Engineer: A tryptophan stands out in a mostly helical site on our target, a DUF6415 family natural product biosynthesis protein from an unclassified Streptomyces.

The target sequence, possibly a single domain, is: MLGLLRRWAWTALDSEAVLDDVATALDGMTPSEEAIGTFVRRLRGHLMQLVDIAVSTRVRQKSAYADILIQQARALRAEEMPGGHHRGVPHLRRTAWFVSELLDQLVALGSIEGAA

The starting antibody Fv is: VH: QVQLVQSGGEVKKPGASVKVSCKASGYTKSIQDASWVRQAPGQGLEWMGWINSVFREINYEQKFQGRVTMTTDTSTGTAYMELRSLTSDDTAVYYCARELRLFGETSLRGGMDVWGQGTTVTVSS VL: DIQLTQSPDSLAVSLGERATINCKSSQSLLSSNNKLNGLAWYQQKPGQPPKLLIYWGSYRESGVPDRFSGSGSGTDFTLTISSLQAEDVAVYYCQQLTNEPSTFGGGTKVDIK

The two are predicted to dock like this:
């Protein structure tokens, strides 16, 4: 069951939701302070799911760039949420960039099937 | 797999402008950064500049400063490069590319892993 | 601006033999922060965009044959093709990405002898 749950989480990746959240976070509109926290939490969820897929498909052994990217993504996830709107928007966009970049690498390396 | 698809070739007269588009296709509909490189016939590669919409950074090579504008449209996943005041010396194939880039306070660029097919711009009288 | 000097300008090598291309930088490309060199190698065939072979001086891009290797650090870098194949006939470029503006070497044309 536990091995199937890890594979299930990978196969349950909602790539459209990931792409929509990335696009919204990067579109240049400034969200409210309350919305930033919710958005960052959702993007961090996507990021953790992508890291899990990367580890389970041995991406770190296939690419030095992807390995360092995963290390940095884990560090980003562990950061405290910046206080206030001024620092929150840059953090939101930085988080969205990591989600987008890790997704790109997983597709390029064959760990995730690319969207049509 | 990520691909970059560029607009078609153009013939221009001296003094005109050209605007080349570069659209990400495949799974990502967003292009967060783009580098632009050109290659004159029979010549080597020449870096023109780079734009990143996530970090709001733009850097142009000095010889193009004042004549080039690089933009992105994140809603369509498209990057643009406009070069103004064209001369015959601007006849080249123009490429867009995505870089491998370490994230952090300082970016360390790893090279251009995805390239567009190139756009031939011919400037003749 | 960092200047890159490639040598030789052209090279003819018999099939199955080693080809060696050098790239010399006017300034060190080694980042003190992460100890990586901002140097890439590209292969370009006629009518095609460049293809990334090596990044950070010595890391092979996914899908690149293991006969291609990069070495060096700081100012002196080498691309080696350990056993030249017919499909390796191309122009090879180094690029530095350590400092802006990014710059390319002048290229090395590799032909079969």

How should I read the results?

Analyst: Every structure and outcome here is computed, with no binding measured. Numbering is sequential along each chain. H: and L: mark the antibody's heavy and light chains, and unprefixed residues are the target's. Each step is compared with the parent sequence, the best design so far.

Engineer: What does H:Y27L+L:S62G do?

Analyst: The pair is predicted to be tolerated. In CDR-H1, leucine keeps the tyrosine's contacts with Leu103 and Val107, trading Asp104, Gly114 and Ala115 for Leu19, so either side chain seems to suit this hydrophobic patch. L:Gly62 gives up a faint touch on Leu109. The parent sequence stays.

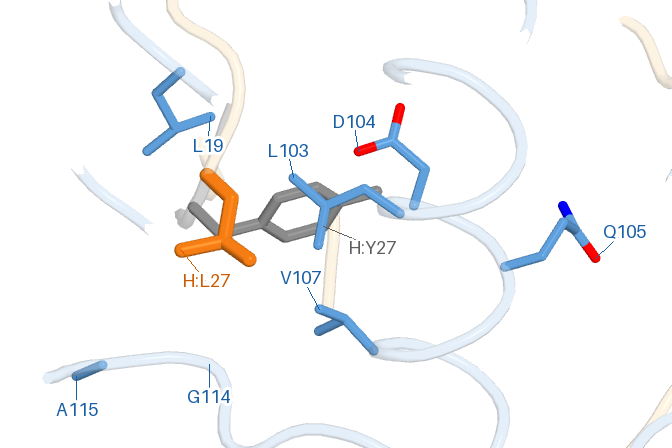
H:Y27L near Leu19, Leu103 and Val107, with the old side chain gray, the new one orange and target residues blue. Each close-up shows one of several predicted models, with close polar atoms joined by dashes; the text goes by what most predictions agree on, which may be fewer bonds.

Engineer: And H:L100H+H:F103M, in CDR-H3?

Analyst: They score level with the parent sequence and are not kept. Histidine rests against Tyr65 as leucine does. Methionine retains Arg94 and Trp97 and adds Phe98, while H:Thr28 meets Leu103, without evident benefit.

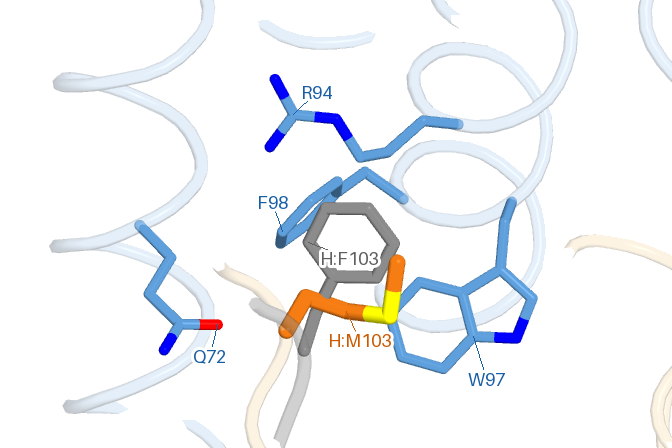
H:F103M with Arg94, Trp97 and Phe98.

Engineer: What about H:Q32R?

Analyst: It outperforms in silico and becomes the parent sequence. The CDR-H1 glutamine lies against Leu26 and Trp97. Arginine leaves Trp97, keeps Leu26 and forms a salt bridge with Asp27, which framework H:Thr74 now also contacts. The charge pairing probably explains the gain.

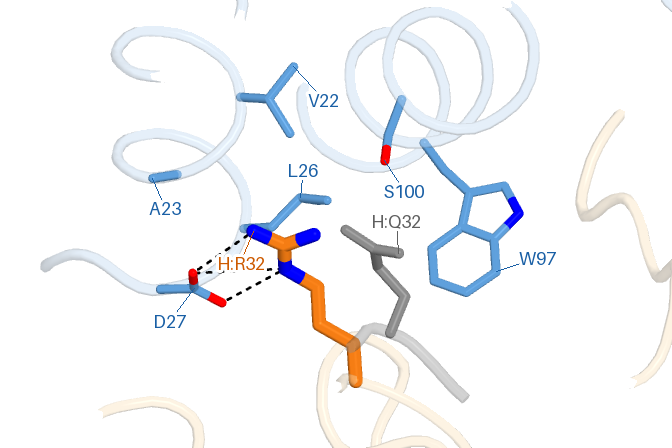
H:Q32R with Leu26, Asp27 and Trp97.

Engineer: Does nearby H:S30A matter?

Analyst: It makes no real difference by the score and is set aside. Serine only grazes Asp27 and alanine has no lasting contact, so the hydroxyl seems dispensable.

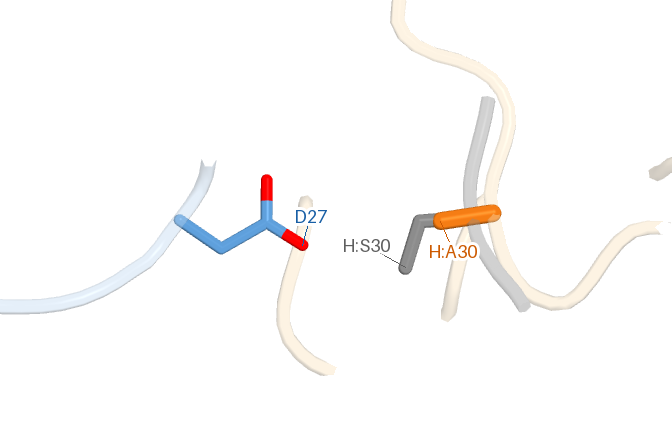
H:S30A beside Asp27.

Engineer: How does H:R101P fare in CDR-H3?

Analyst: It is predicted to be severely damaging. Arginine only brushes Tyr65, Trp97 and Glu101, yet with proline the complex cannot be modelled reliably. Proline restricts the backbone and lacks an amide hydrogen, so it may disturb the loop's shape.

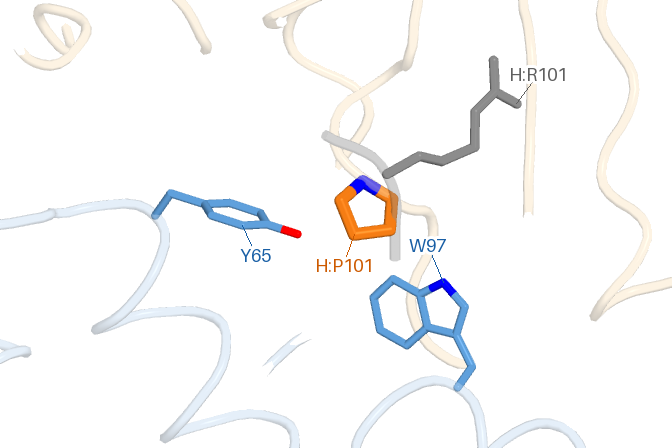
H:R101P with Tyr65 and Trp97.

Engineer: And H:R101F at the same position?

Analyst: That is predicted to be tolerated, though it is not adopted. Phenylalanine leans on Trp97 and makes a backbone hydrogen bond to Tyr65, and H:Phe103 gains one to Gln72. A positive charge appears unnecessary here.

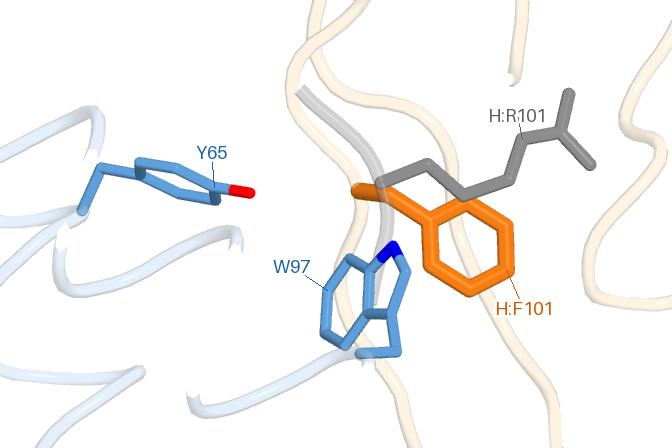
H:R101F with Tyr65 and Trp97.

Engineer: What happens with H:V54W in CDR-H2?

Analyst: Predicted binding is about unchanged, so valine stays. Tryptophan extends valine's Leu26 contact to Arg93, Ala96 and Trp97, but H:Arg32 loses Leu26 and H:Phe55 loses Trp97. The large ring may simply take over from its neighbours.

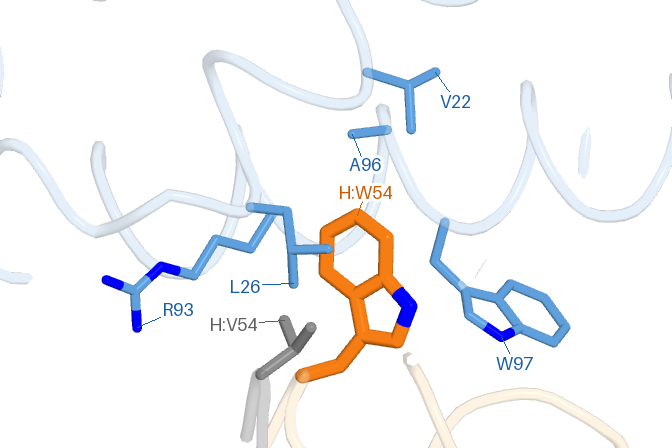
H:V54W with Leu26, Arg93, Ala96 and Trp97.

Engineer: What does the charge reversal H:R32E do?

Analyst: It underperforms badly in silico. Glutamate still reaches Leu26, but the salt bridge and the H:Thr74 contact with Asp27 disappear. With arginine ahead of glutamine and glutamate far behind arginine, Asp27 likely rewards a positive charge and repels a negative one.

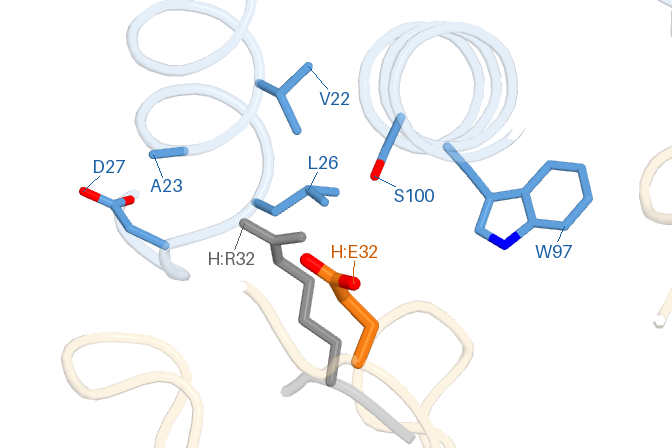
H:R32E with Leu26 and Asp27.

Engineer: How about H:S30A+H:R101P together?

Analyst: The combination is far inferior by the score. No dependable model of the complex emerges, so I cannot trace the light contacts of the old side chains. The separate substitutions point to proline as the cause.

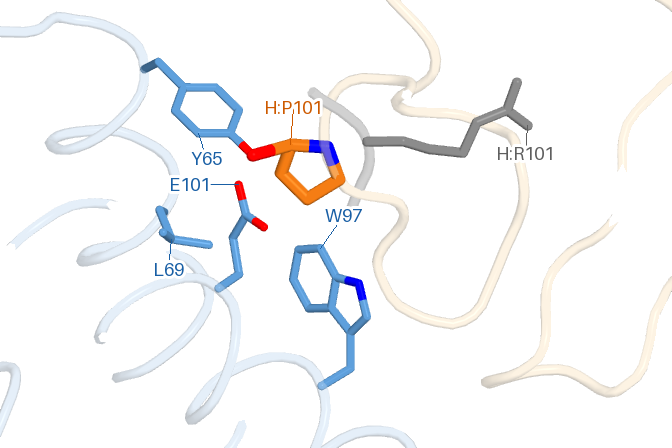
H:R101P with Tyr65, Trp97 and Glu101.

Engineer: And H:K29V+H:L100W?

Analyst: That design is predicted to bind much worse. The CDR-H1 lysine has no stable contact, whereas valine skims Leu19, Val22, Ser100 and Asp104. Tryptophan keeps leucine's Tyr65 contact, and H:Tyr27 loses Gly114. These shifts hardly explain so large a drop, and neither substitution can be singled out.

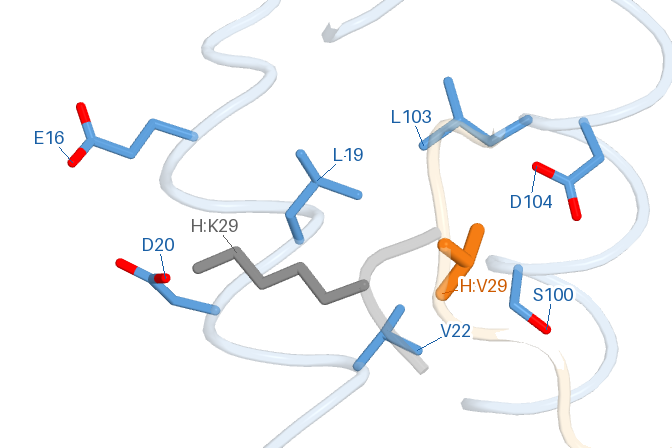
H:K29V with Leu19, Val22, Ser100 and Asp104.

Engineer: What comes of H:L108E+L:Y55R?

Analyst: They underperform in silico. In CDR-H3, glutamate abandons leucine's hydrophobic contact with Ile68. In the light framework, arginine still meets Tyr65 but lacks the tyrosine's hydrogen bonds to the Ala64 and Tyr65 backbone. Either loss could matter, despite new contacts from H:Arg101 to Trp97 and H:Phe103 to Gln72.

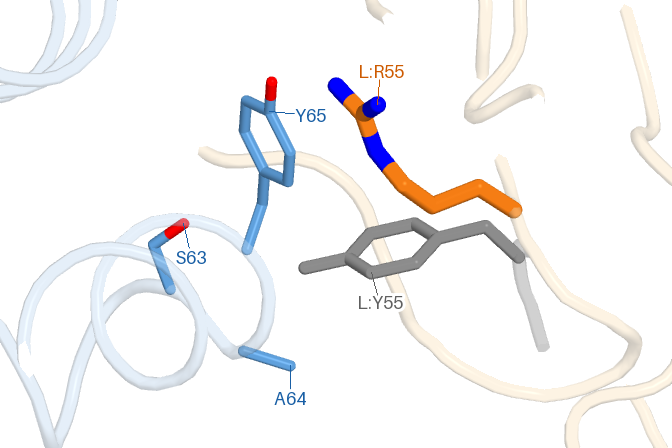
L:Y55R with Ser63, Ala64 and Tyr65.

Engineer: What about H:R101P+H:L108K?

Analyst: This pair is predicted to be highly damaging. The binder's placement becomes too uncertain to say what replaces the contact between H:Leu108 and Ile68. Proline alone does the same, so we learn little about lysine.

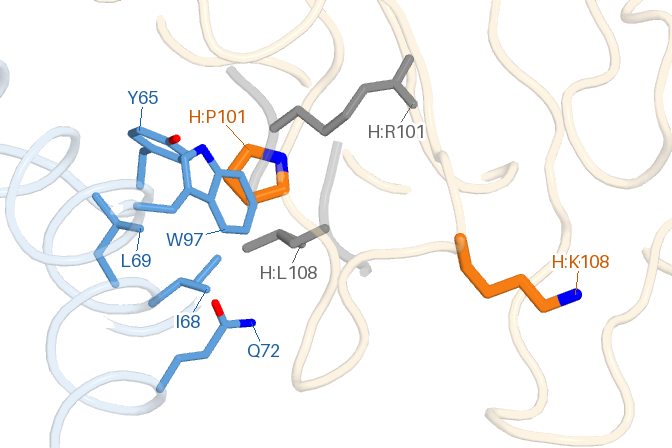
H:R101P+H:L108K with Tyr65, Ile68 and Trp97.

Engineer: How does H:F103V compare?

Analyst: It is roughly even by the score and is not retained. Valine sits against Trp97 as phenylalanine does, suggesting this contact needs no aromatic ring.

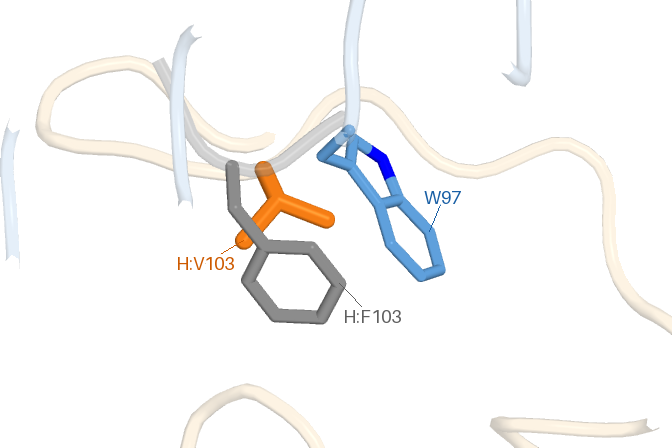
H:F103V beside Trp97.

Engineer: And H:R101D?

Analyst: It is predicted to bind worse. Aspartate makes a backbone hydrogen bond to Tyr65 but lacks arginine's slight contacts with Trp97 and Glu101. Since neutral phenylalanine is tolerated, a negative charge near Glu101 is a plausible cause.

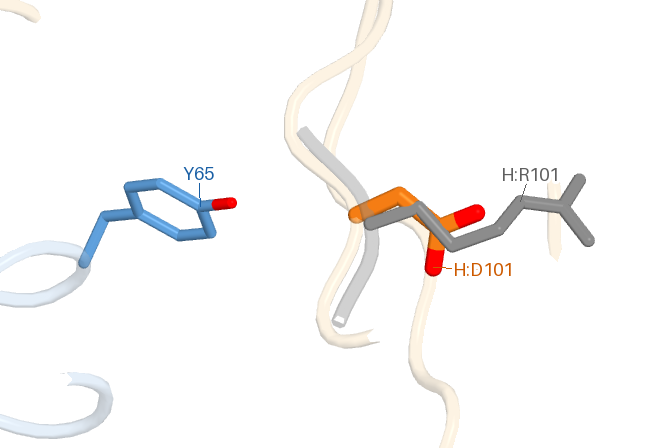
H:R101D beside Tyr65.

Engineer: What is the effect of H:Y27A+H:R98Y?

Analyst: The result is inferior by the score. In the parent sequence, H:Tyr27 hydrogen-bonds to Ser15 and also contacts Leu19, Val107, Gly114 and Ala115, while H:Arg98 in CDR-H3 forms a salt bridge with Asp104. Neither replacement holds a lasting contact, and I cannot separate the two losses.

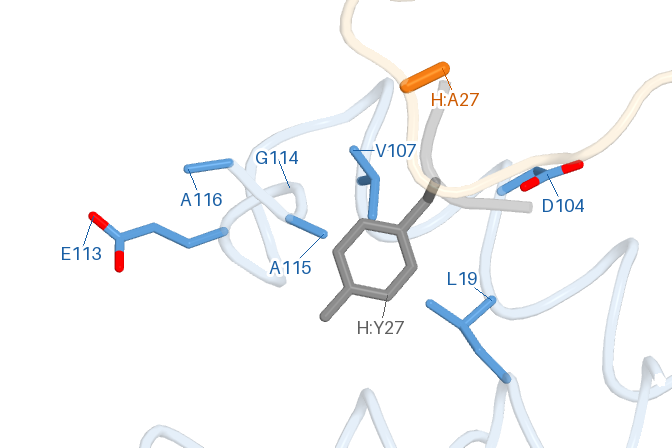
H:Y27A with Leu19, Val107, Gly114 and Ala115.

Engineer: Does H:T106G change anything?

Analyst: It is predicted to be neutral, and threonine remains. Neither residue consistently touches the target from this CDR-H3 position, which fits the result.

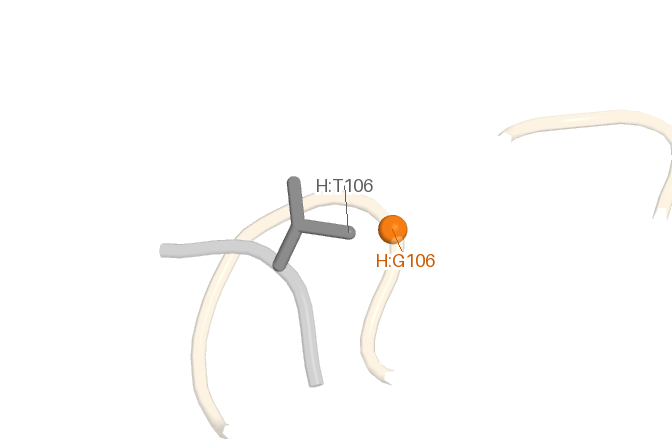
H:T106G, with no target residue close enough to draw.

Engineer: And H:F103Y+H:S107F?

Analyst: The pair is predicted to be advantageous and is carried forward. Tyrosine keeps phenylalanine's Trp97 contact, neither serine nor phenylalanine at H:107 engages the target steadily, and H:Asn52 newly meets Trp97. An indirect effect on the loops is possible, but the contacts do not settle the cause or which substitution deserves credit.

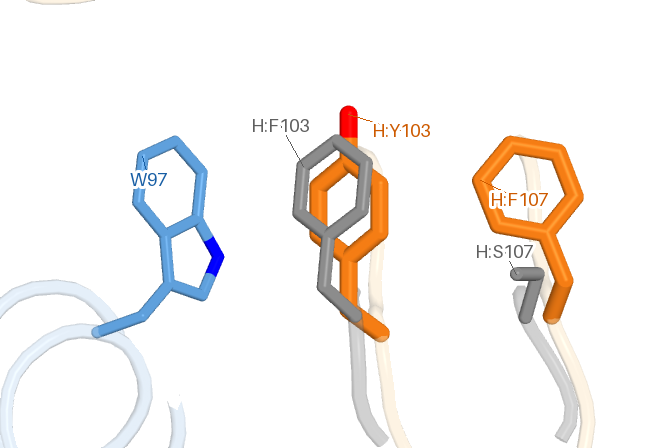
H:F103Y+H:S107F with Trp97.

Engineer: Which design is best overall?

Analyst: The one carrying H:Q32R+H:F103Y+H:S107F. It is predicted to bind far better than the start, with moderate confidence in the modelled interface.

Its sequence is: VH: QVQLVQSGGEVKKPGASVKVSCKASGYTKSIRDASWVRQAPGQGLEWMGWINSVFREINYEQKFQGRVTMTTDTSTGTAYMELRSLTSDDTAVYYCARELRLYGETFLRGGMDVWGQGTTVTVSS VL: DIQLTQSPDSLAVSLGERATINCKSSQSLLSSNNKLNGLAWYQQKPGQPPKLLIYWGSYRESGVPDRFSGSGSGTDFTLTISSLQAEDVAVYYCQQLTNEPSTFGGGTKVDIK

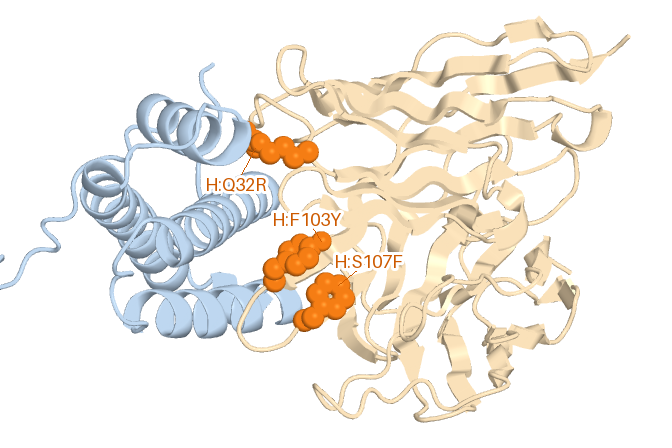
The final complex, with the target pale blue, the binder pale orange and side chains that differ from the start as orange spheres.

Engineer: So what does this target want from a binder?

Analyst: The predictions most clearly favor a positive side chain at H:32, pairing with Asp27 while lying along Leu26. They also favor keeping H:Arg98 opposite Asp104 and a sizeable hydrophobic residue at H:27 near Val107, though that evidence comes from paired substitutions.

Trp97 is surrounded by H:Asp33, H:Asn52, H:Val54, H:Phe55 and H:Tyr103. Hydrophobic side chains of several sizes are accepted at H:54 and H:103, and tyrosine at H:103 is favored together with H:Phe107. The surface around Ala64, Tyr65 and Ile68 is covered by leucines at H:100, H:102 and H:108 and the aromatic L:Tyr55, L:Trp56 and L:Tyr59, with L:Tyr55 also bonding to the target's backbone.

The predictions argue against glutamate at H:32, proline or aspartate at H:101, and charging H:108 and L:55 together. H:K29V+H:L100W is also disfavored, and extra contacts alone do not reliably improve predicted binding.